# Mutating a minibinder against a putative Zn peptidase

The target is a putative Zn peptidase from *Clostridium*.

Target sequence: MQSKIYMNIKNLANQLVKKYGLRDPLEIVLAKGIILLEEDLGEVYGYCHTYKRQSFIHLNKNCSLKTKRLVCAHELGYLLIHPKEEIHVVTNSSLEPKDDFERYAKIFAAHLLISDERVKEYEGKSAEDMAKYLNLPLNLVLIKLNS

Starting binder sequence: MAEELKQKIIDLLKKLFPDAEVKGSVVTLPNGILIIVAVHEILGELAFLNVYNKGKGKELDNEEVNKLIEKAEEKGDIEEVKKALEEVLKEVQQ

Modelled complex:
């Protein structure tokens, strides 16, 4: 059950990359017709919600581009995996797993942002080295390697 | 216009919860609950209040938000509006 769900999440991410020829979540959400907005959200990194079949992702304009991409990938995963939710918010505390859907969104983001080809290029190197080279959080790289 | 509606909603929230902190579109209550104000122009001028606490979220949609604004403006009795919002806040508390 659990491994089948994780494989389906990986396949979902890979299917999006194949369909659009892109790994940048900012570009993918536009291609999918998701409305992407940047605004001042204070200490909130981003959030998403859906209204009458139109999905919205809001990113904090004060975040770095790297953080915006990470948050966008996470929110995209949440929207695709759990479309019933009215709202999902990313804060500092959201970086820790709270429930299955938060974990699924992180797995989705890991597979979207890190290709199997890039993992193969770093065969034999530590996860820490890979994270530094890719300029990605260690926990995201670990999720990719253990999925 | 969307900015004007957003600011109107934020001003109402500041009246209802005077101890709240406002940063951008986010109103943070002293107990840590977030009320996020969203106004979108693409499908008309649509307003939402997105209430969030520790992984639990509840949305007031455009119809609900407009009813709250109407009550606050037409009747001038913001206590009814505050009570309605407090019921939503209870939904995201443990």

All structures and binding outcomes described here are computed predictions, not measurements.

## The loop at positions 40 to 46 and nearby strands

Might I42R, which replaces a binder loop isoleucine resting against target I35, be expected to weaken binding?

No, it should bind better, and it becomes the running best. R42 has no steady target partner in this model, and binder L43 leaves target Q54, so the contacts do not explain the gain.

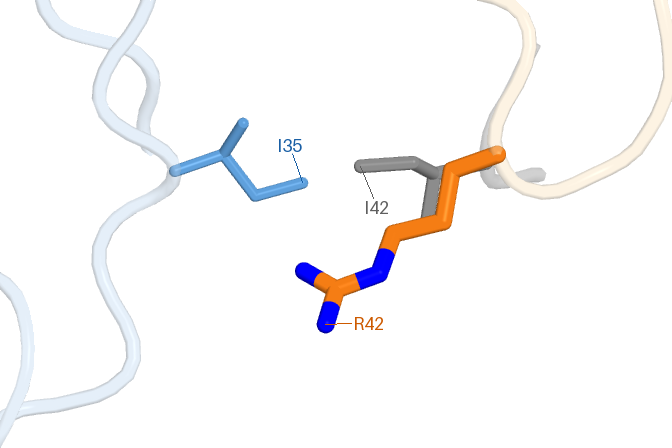
I42R beside target I35, with the old side chain gray, the new one orange and target residues blue. Dashes in these pictures mark polar contacts in a single prediction; the text follows the consensus of the predictions, so the two can differ.

Is there any benefit from L43I, at the next loop position, where the leucine now has no lasting contact with the target?

Neither benefit nor harm is predicted, so L43 stays. The isoleucine only grazes target Q54 and F56. Binder E59 gains packing and a backbone hydrogen bond with target E86, to no evident effect.

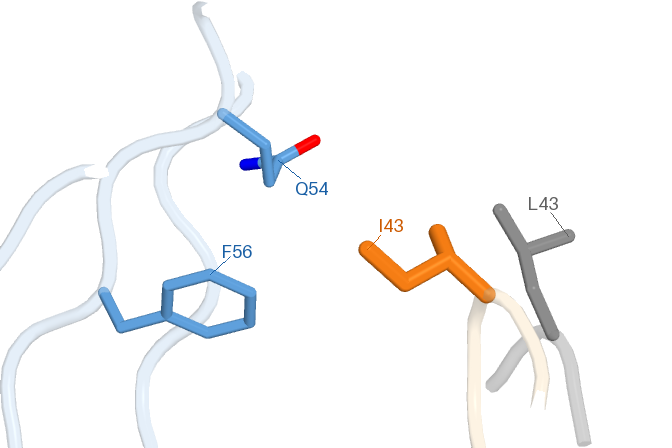
L43I near target Q54 and F56.

With A38G, which trims a third-strand alanine that just reaches target Y47 and H58, would the binder hold on more firmly?

No, it should hold about as firmly as before, and A38 is kept. Glycine still brushes target Y47, while binder K23 loses contact with target G42. The methyl group seems to contribute little.

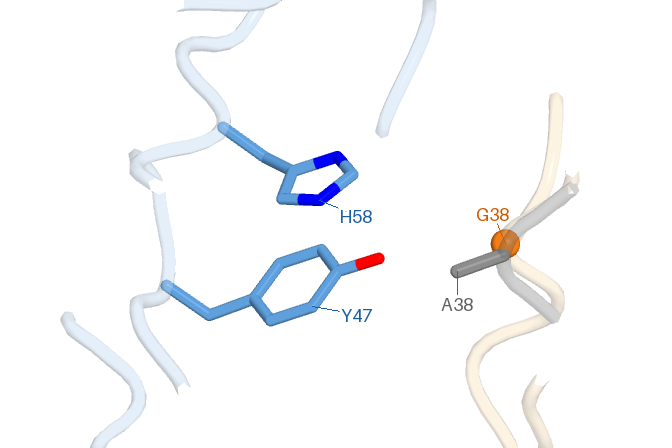
A38G near target Y47 and H58.

In the binder's loops, G24 skims target D40 and L46 lies against target Y51, while E59 in the fifth strand hydrogen-bonds to target H49. Are G24Q, L46V and E59G together a good or bad idea?

A bad one: predicted binding drops sharply, and the variant is discarded. It cannot be placed reliably on the target, so there are no new contacts to interpret and no single mutation to blame.

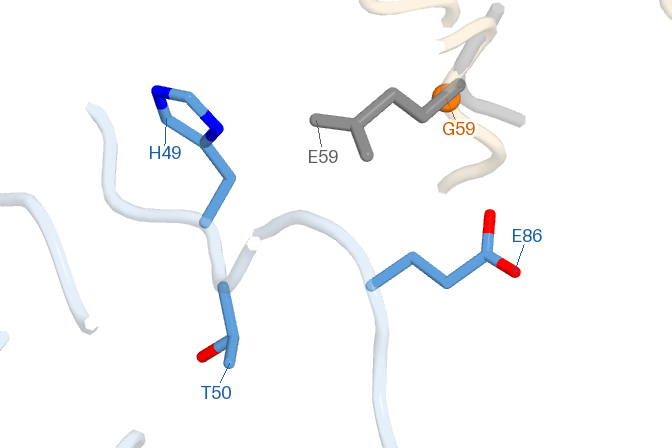
E59G with target H49, T50 and E86.

## The strands facing target H49 and E86 to V89

What happens to binding with G57S, which adds a side chain to a fifth-strand glycine in faint contact with target I87?

It is predicted to stay put, so G57 remains. The serine hydrogen-bonds to the backbone of target I87. Binder L43 regains target Q54, but binder V26 loses target V44. The new bond may do little more than replace one with water.

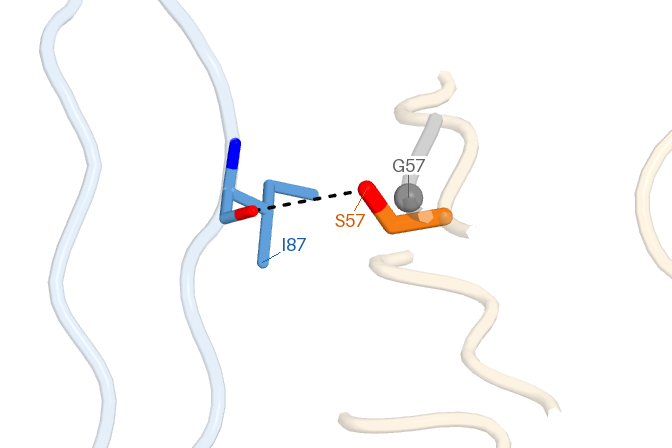
G57S beside target I87.

Might E59Q, which removes the charge from the binder glutamate that hydrogen-bonds to target H49, lead to poorer binding?

No, far better binding is expected, and E59Q joins I42R in the running best. Glutamine keeps the bond to H49, settles against target E86 and makes a backbone hydrogen bond to it. Binder N50 also reaches target H49. The neutral amide probably preserves the useful bond while ending repulsion from the negative E86.

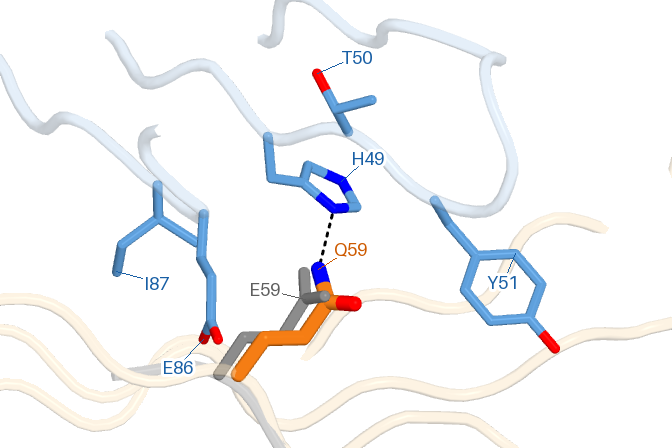
E59Q among target H49, T50, Y51, E86 and I87.

Binder loop residue H40 starts out hydrogen-bonded to target H49 and nestled against target F56 and H58. Binder L16, in the first helix, and L60, in the fifth strand, have no steady target partners. How about L16E, H40D and L60I: good idea or bad?

Good: predicted affinity rises, and all three are carried forward. E16 and I60 still make no steady contact, while binder D40 and R42 lie against target L37. Binder N50 adds target Y47, and binder K58 forms a salt bridge with target E86. These scattered gains suggest a better overall fit, though no one mutation can take the credit.

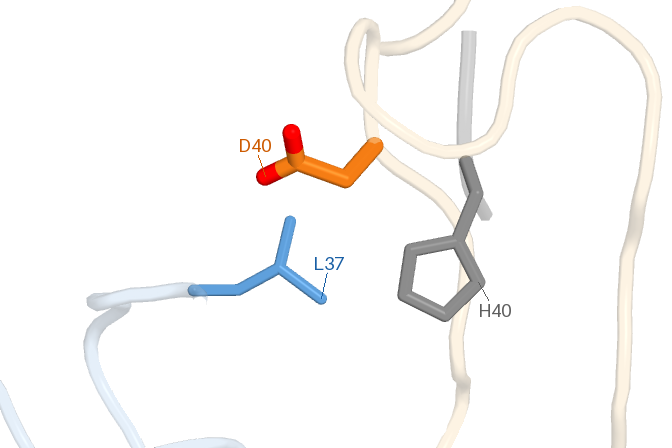
H40D beside target L37, with the old binder laid onto the new pose.

Is anything gained by Y52L, at a fourth-strand tyrosine that spans target I87, H88 and V89?

Nothing. It is a large predicted liability, and Y52 stays. Leucine reaches only V89, and binder I36 loses that same target valine. The binder loop also shifts, with R42 leaving target L37. A broad aromatic ring apparently covers this target strand in a way that a smaller, branched side chain cannot.

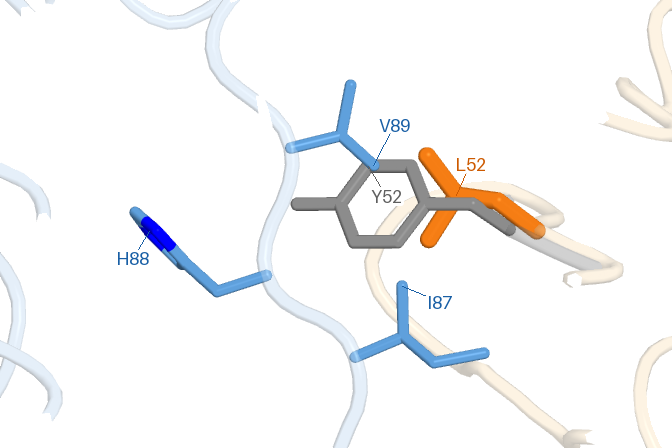
Y52L with target I87, H88 and V89.

## The loop near target L37 and the adjoining strands

With L43P, replacing the loop leucine that now leans on target F56, would the binder grip more firmly?

No, less firmly in the prediction, so L43 is retained. Proline makes no steady target contact. Binder D40 gains target F56, but R42 loses target L37 and Q59 loses a hydrogen bond to the backbone of target T50. Since isoleucine is tolerated here in an earlier design, proline's restricted backbone may be the trouble.

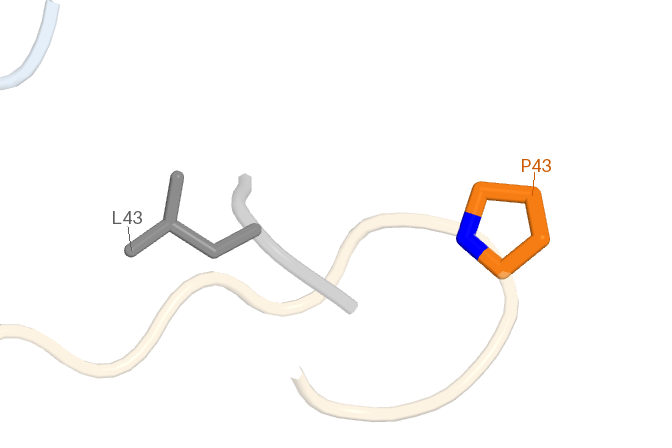
L43P, with the old binder laid onto the new pose and no target residue close enough to draw.

Binder loop residue S25 hydrogen-bonds to target E39 and pairs backbones with target D40. The binder's own D40 touches target L37, and its fourth-strand N50 sits against target Y47, H49 and I87. What happens with S25N, D40H and N50Q?

Predicted binding falls steeply, and none is kept. All three positions retain their partners, with H40 adding target F56 and Q50 a hydrogen bond to target H49. Binder R42 does lose target L37, but the contacts hardly explain so large a fall or identify its source.

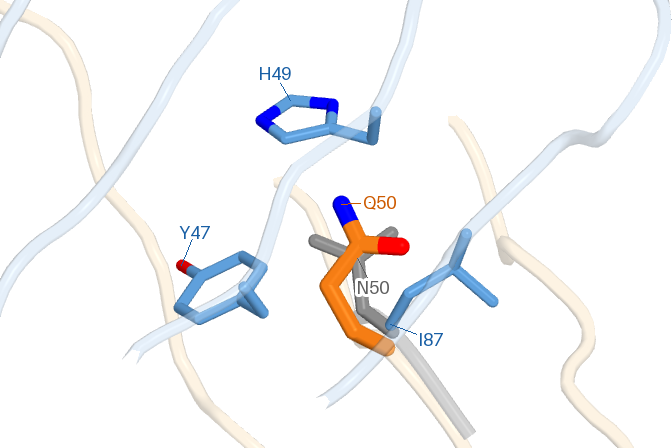
N50Q with target Y47, H49 and I87.

Binder R42 now hydrogen-bonds to the backbone of target L36 and rests on target L37. Binder Y52 covers target I87 to V89, and G57 grazes I87. Might R42G, Y52V and G57V together bind more poorly?

Yes, much poorer binding is expected, and the running best stands. G42 only brushes target I35 and V52 scarcely reaches target V89, although V57 fits against target I87. Shrinking two well-connected side chains plausibly outweighs the contacts gained, but their effects are not separated.

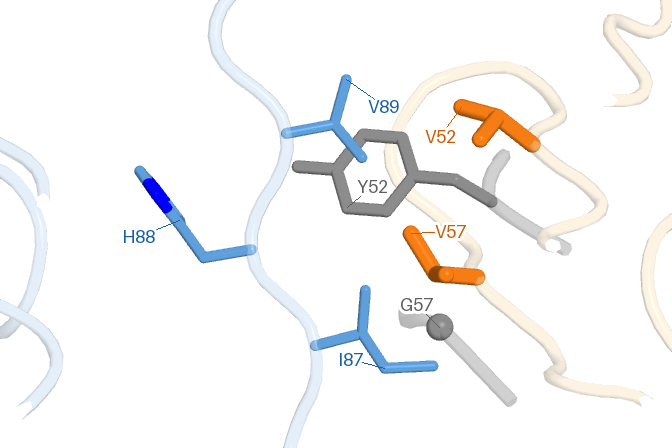
Y52V and G57V with target I87, H88 and V89.

## Charged and polar positions around the interface

Does any benefit come from K58R, at the fifth-strand lysine that forms a salt bridge with target E86?

No benefit and no harm are predicted, so K58 stays. Arginine only skims target E86 and I87, and the salt bridge between binder E63 and target K52 also disappears, while binder L43 gains target L37. Neither salt bridge looks essential, perhaps because water weakens exposed charge pairs.

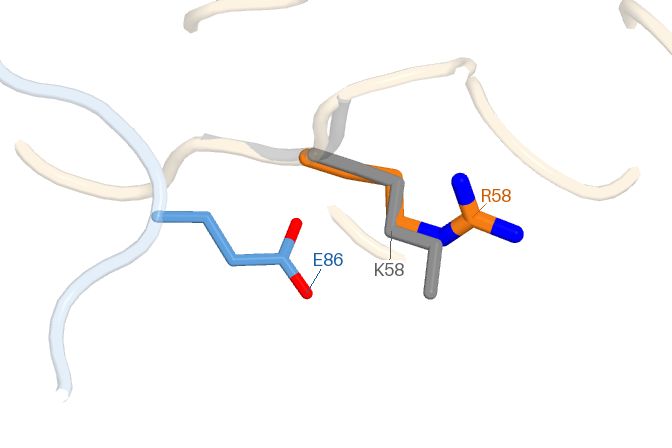
K58R beside target E86.

If R42M alone replaces the loop arginine that engages the target's L36 backbone and L37, would the binder hold more firmly?

No, its modelled hold is far weaker, and R42 is kept. Methionine moves against target I35, as does binder L43. Further away, binder N50 loses target Y47 and H49, and Q59 loses its bond to the target T50 backbone. Arginine outperforms both isoleucine and methionine here, suggesting that its charged, hydrogen-bonding tip matters more than hydrophobic bulk.

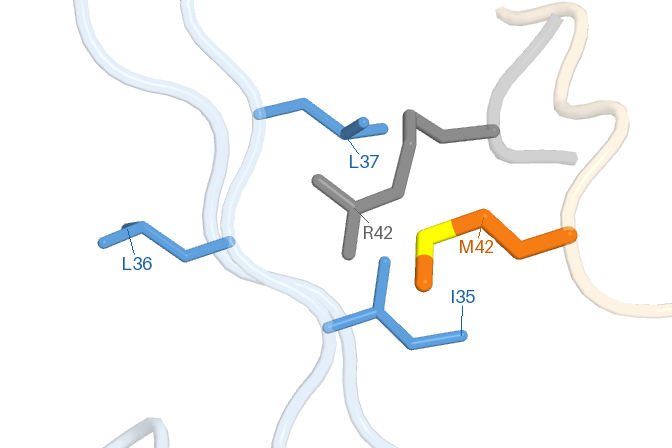
R42M with target I35, L36 and L37.

Binder E63, in the second helix, hydrogen-bonds to target Y51 and forms a salt bridge with target K52. Is E63F a good or bad idea?

Bad: computed binding drops, so E63 remains. Phenylalanine can make neither interaction and finds no steady partner. Binder I36 also loses target V89, and Y52 loses target I87. Because the salt bridge vanishes harmlessly with K58R, the lost hydrogen bond or the disturbed packing may matter more.

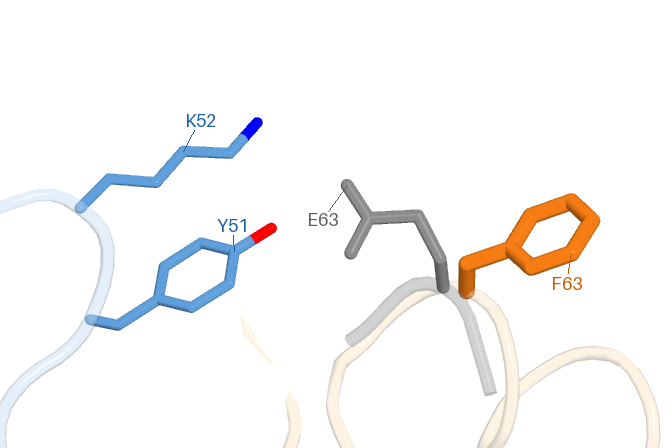
E63F with target Y51 and K52.

## The target patch from I87 to V89

What happens to binding when Y52R puts arginine in place of the binder ring lying across target I87, H88 and V89?

It is predicted to go down sharply, and the tyrosine stays. Like leucine, arginine keeps only target V89, and binder N50 loses target H49. Neither a hydrophobic side chain nor a long one seems sufficient here, which points to the shape of the ring.

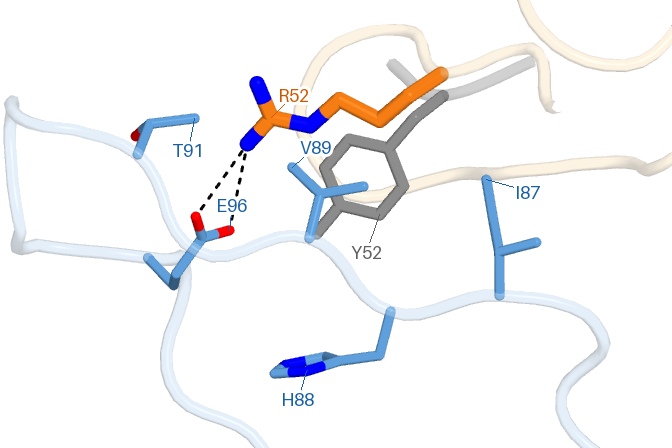
Y52R with target I87, H88, V89, T91 and E96.

Binder K6, in the first helix, forms a salt bridge with target E39. Binder N50 contacts target Y47, H49 and I87, and Y52 covers target I87 to V89. Might combining K6Y, N50E and Y52R weaken binding?

Yes, far poorer binding is expected, and the variant is dropped. No dependable bound arrangement emerges. Y52R is very damaging alone and could account for this, leaving the effects of the other two mutations unknown.

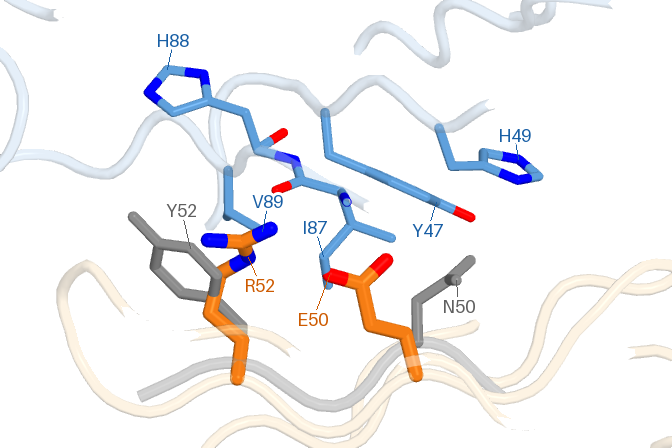
Y52R and N50E near target Y47, H49, I87, H88 and V89, with the variant laid onto the earlier design's pose.

## The whole interface

The overall best design carries L16E, H40D, I42R, E59Q and L60I. It is predicted to bind far better than the start, with a confidently modelled interface.

Final binder sequence: MAEELKQKIIDLLKKEFPDAEVKGSVVTLPNGILIIVAVDERLGELAFLNVYNKGKGKQIDNEEVNKLIEKAEEKGDIEEVKKALEEVLKEVQQ

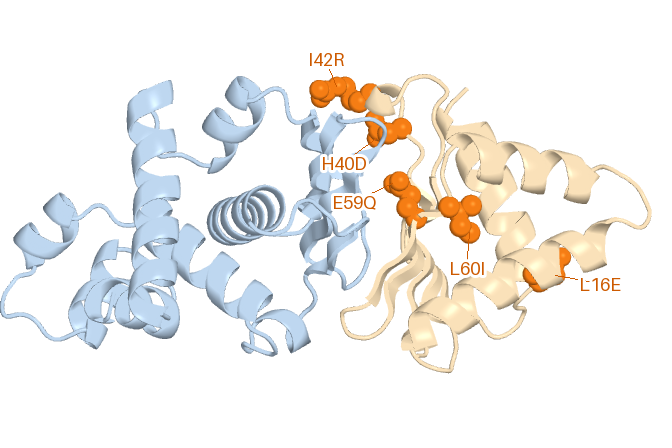
The final complex, with the target pale blue, the binder pale orange and side chains that differ from the start as orange spheres.

The predictions most clearly favor three binder side chains: tyrosine at 52 to cover target I87 to V89, neutral glutamine at 59 to hydrogen-bond with target H49 beside the acidic E86, and arginine at 42 to reach the target L36 backbone. Glutamate at 63 suits target Y51 and K52. Binder V26, I36 and F48 supply hydrophobic contacts but are untested, and the roles of K6, S25, L46 and N50 are never isolated.

Modest changes at binder positions 38, 43, 57 and 58 are tolerated without predicted gain. The predictions argue against losing the ring at 52, a negative charge at 59, hydrophobic replacements at 42, proline at 43 and phenylalanine at 63.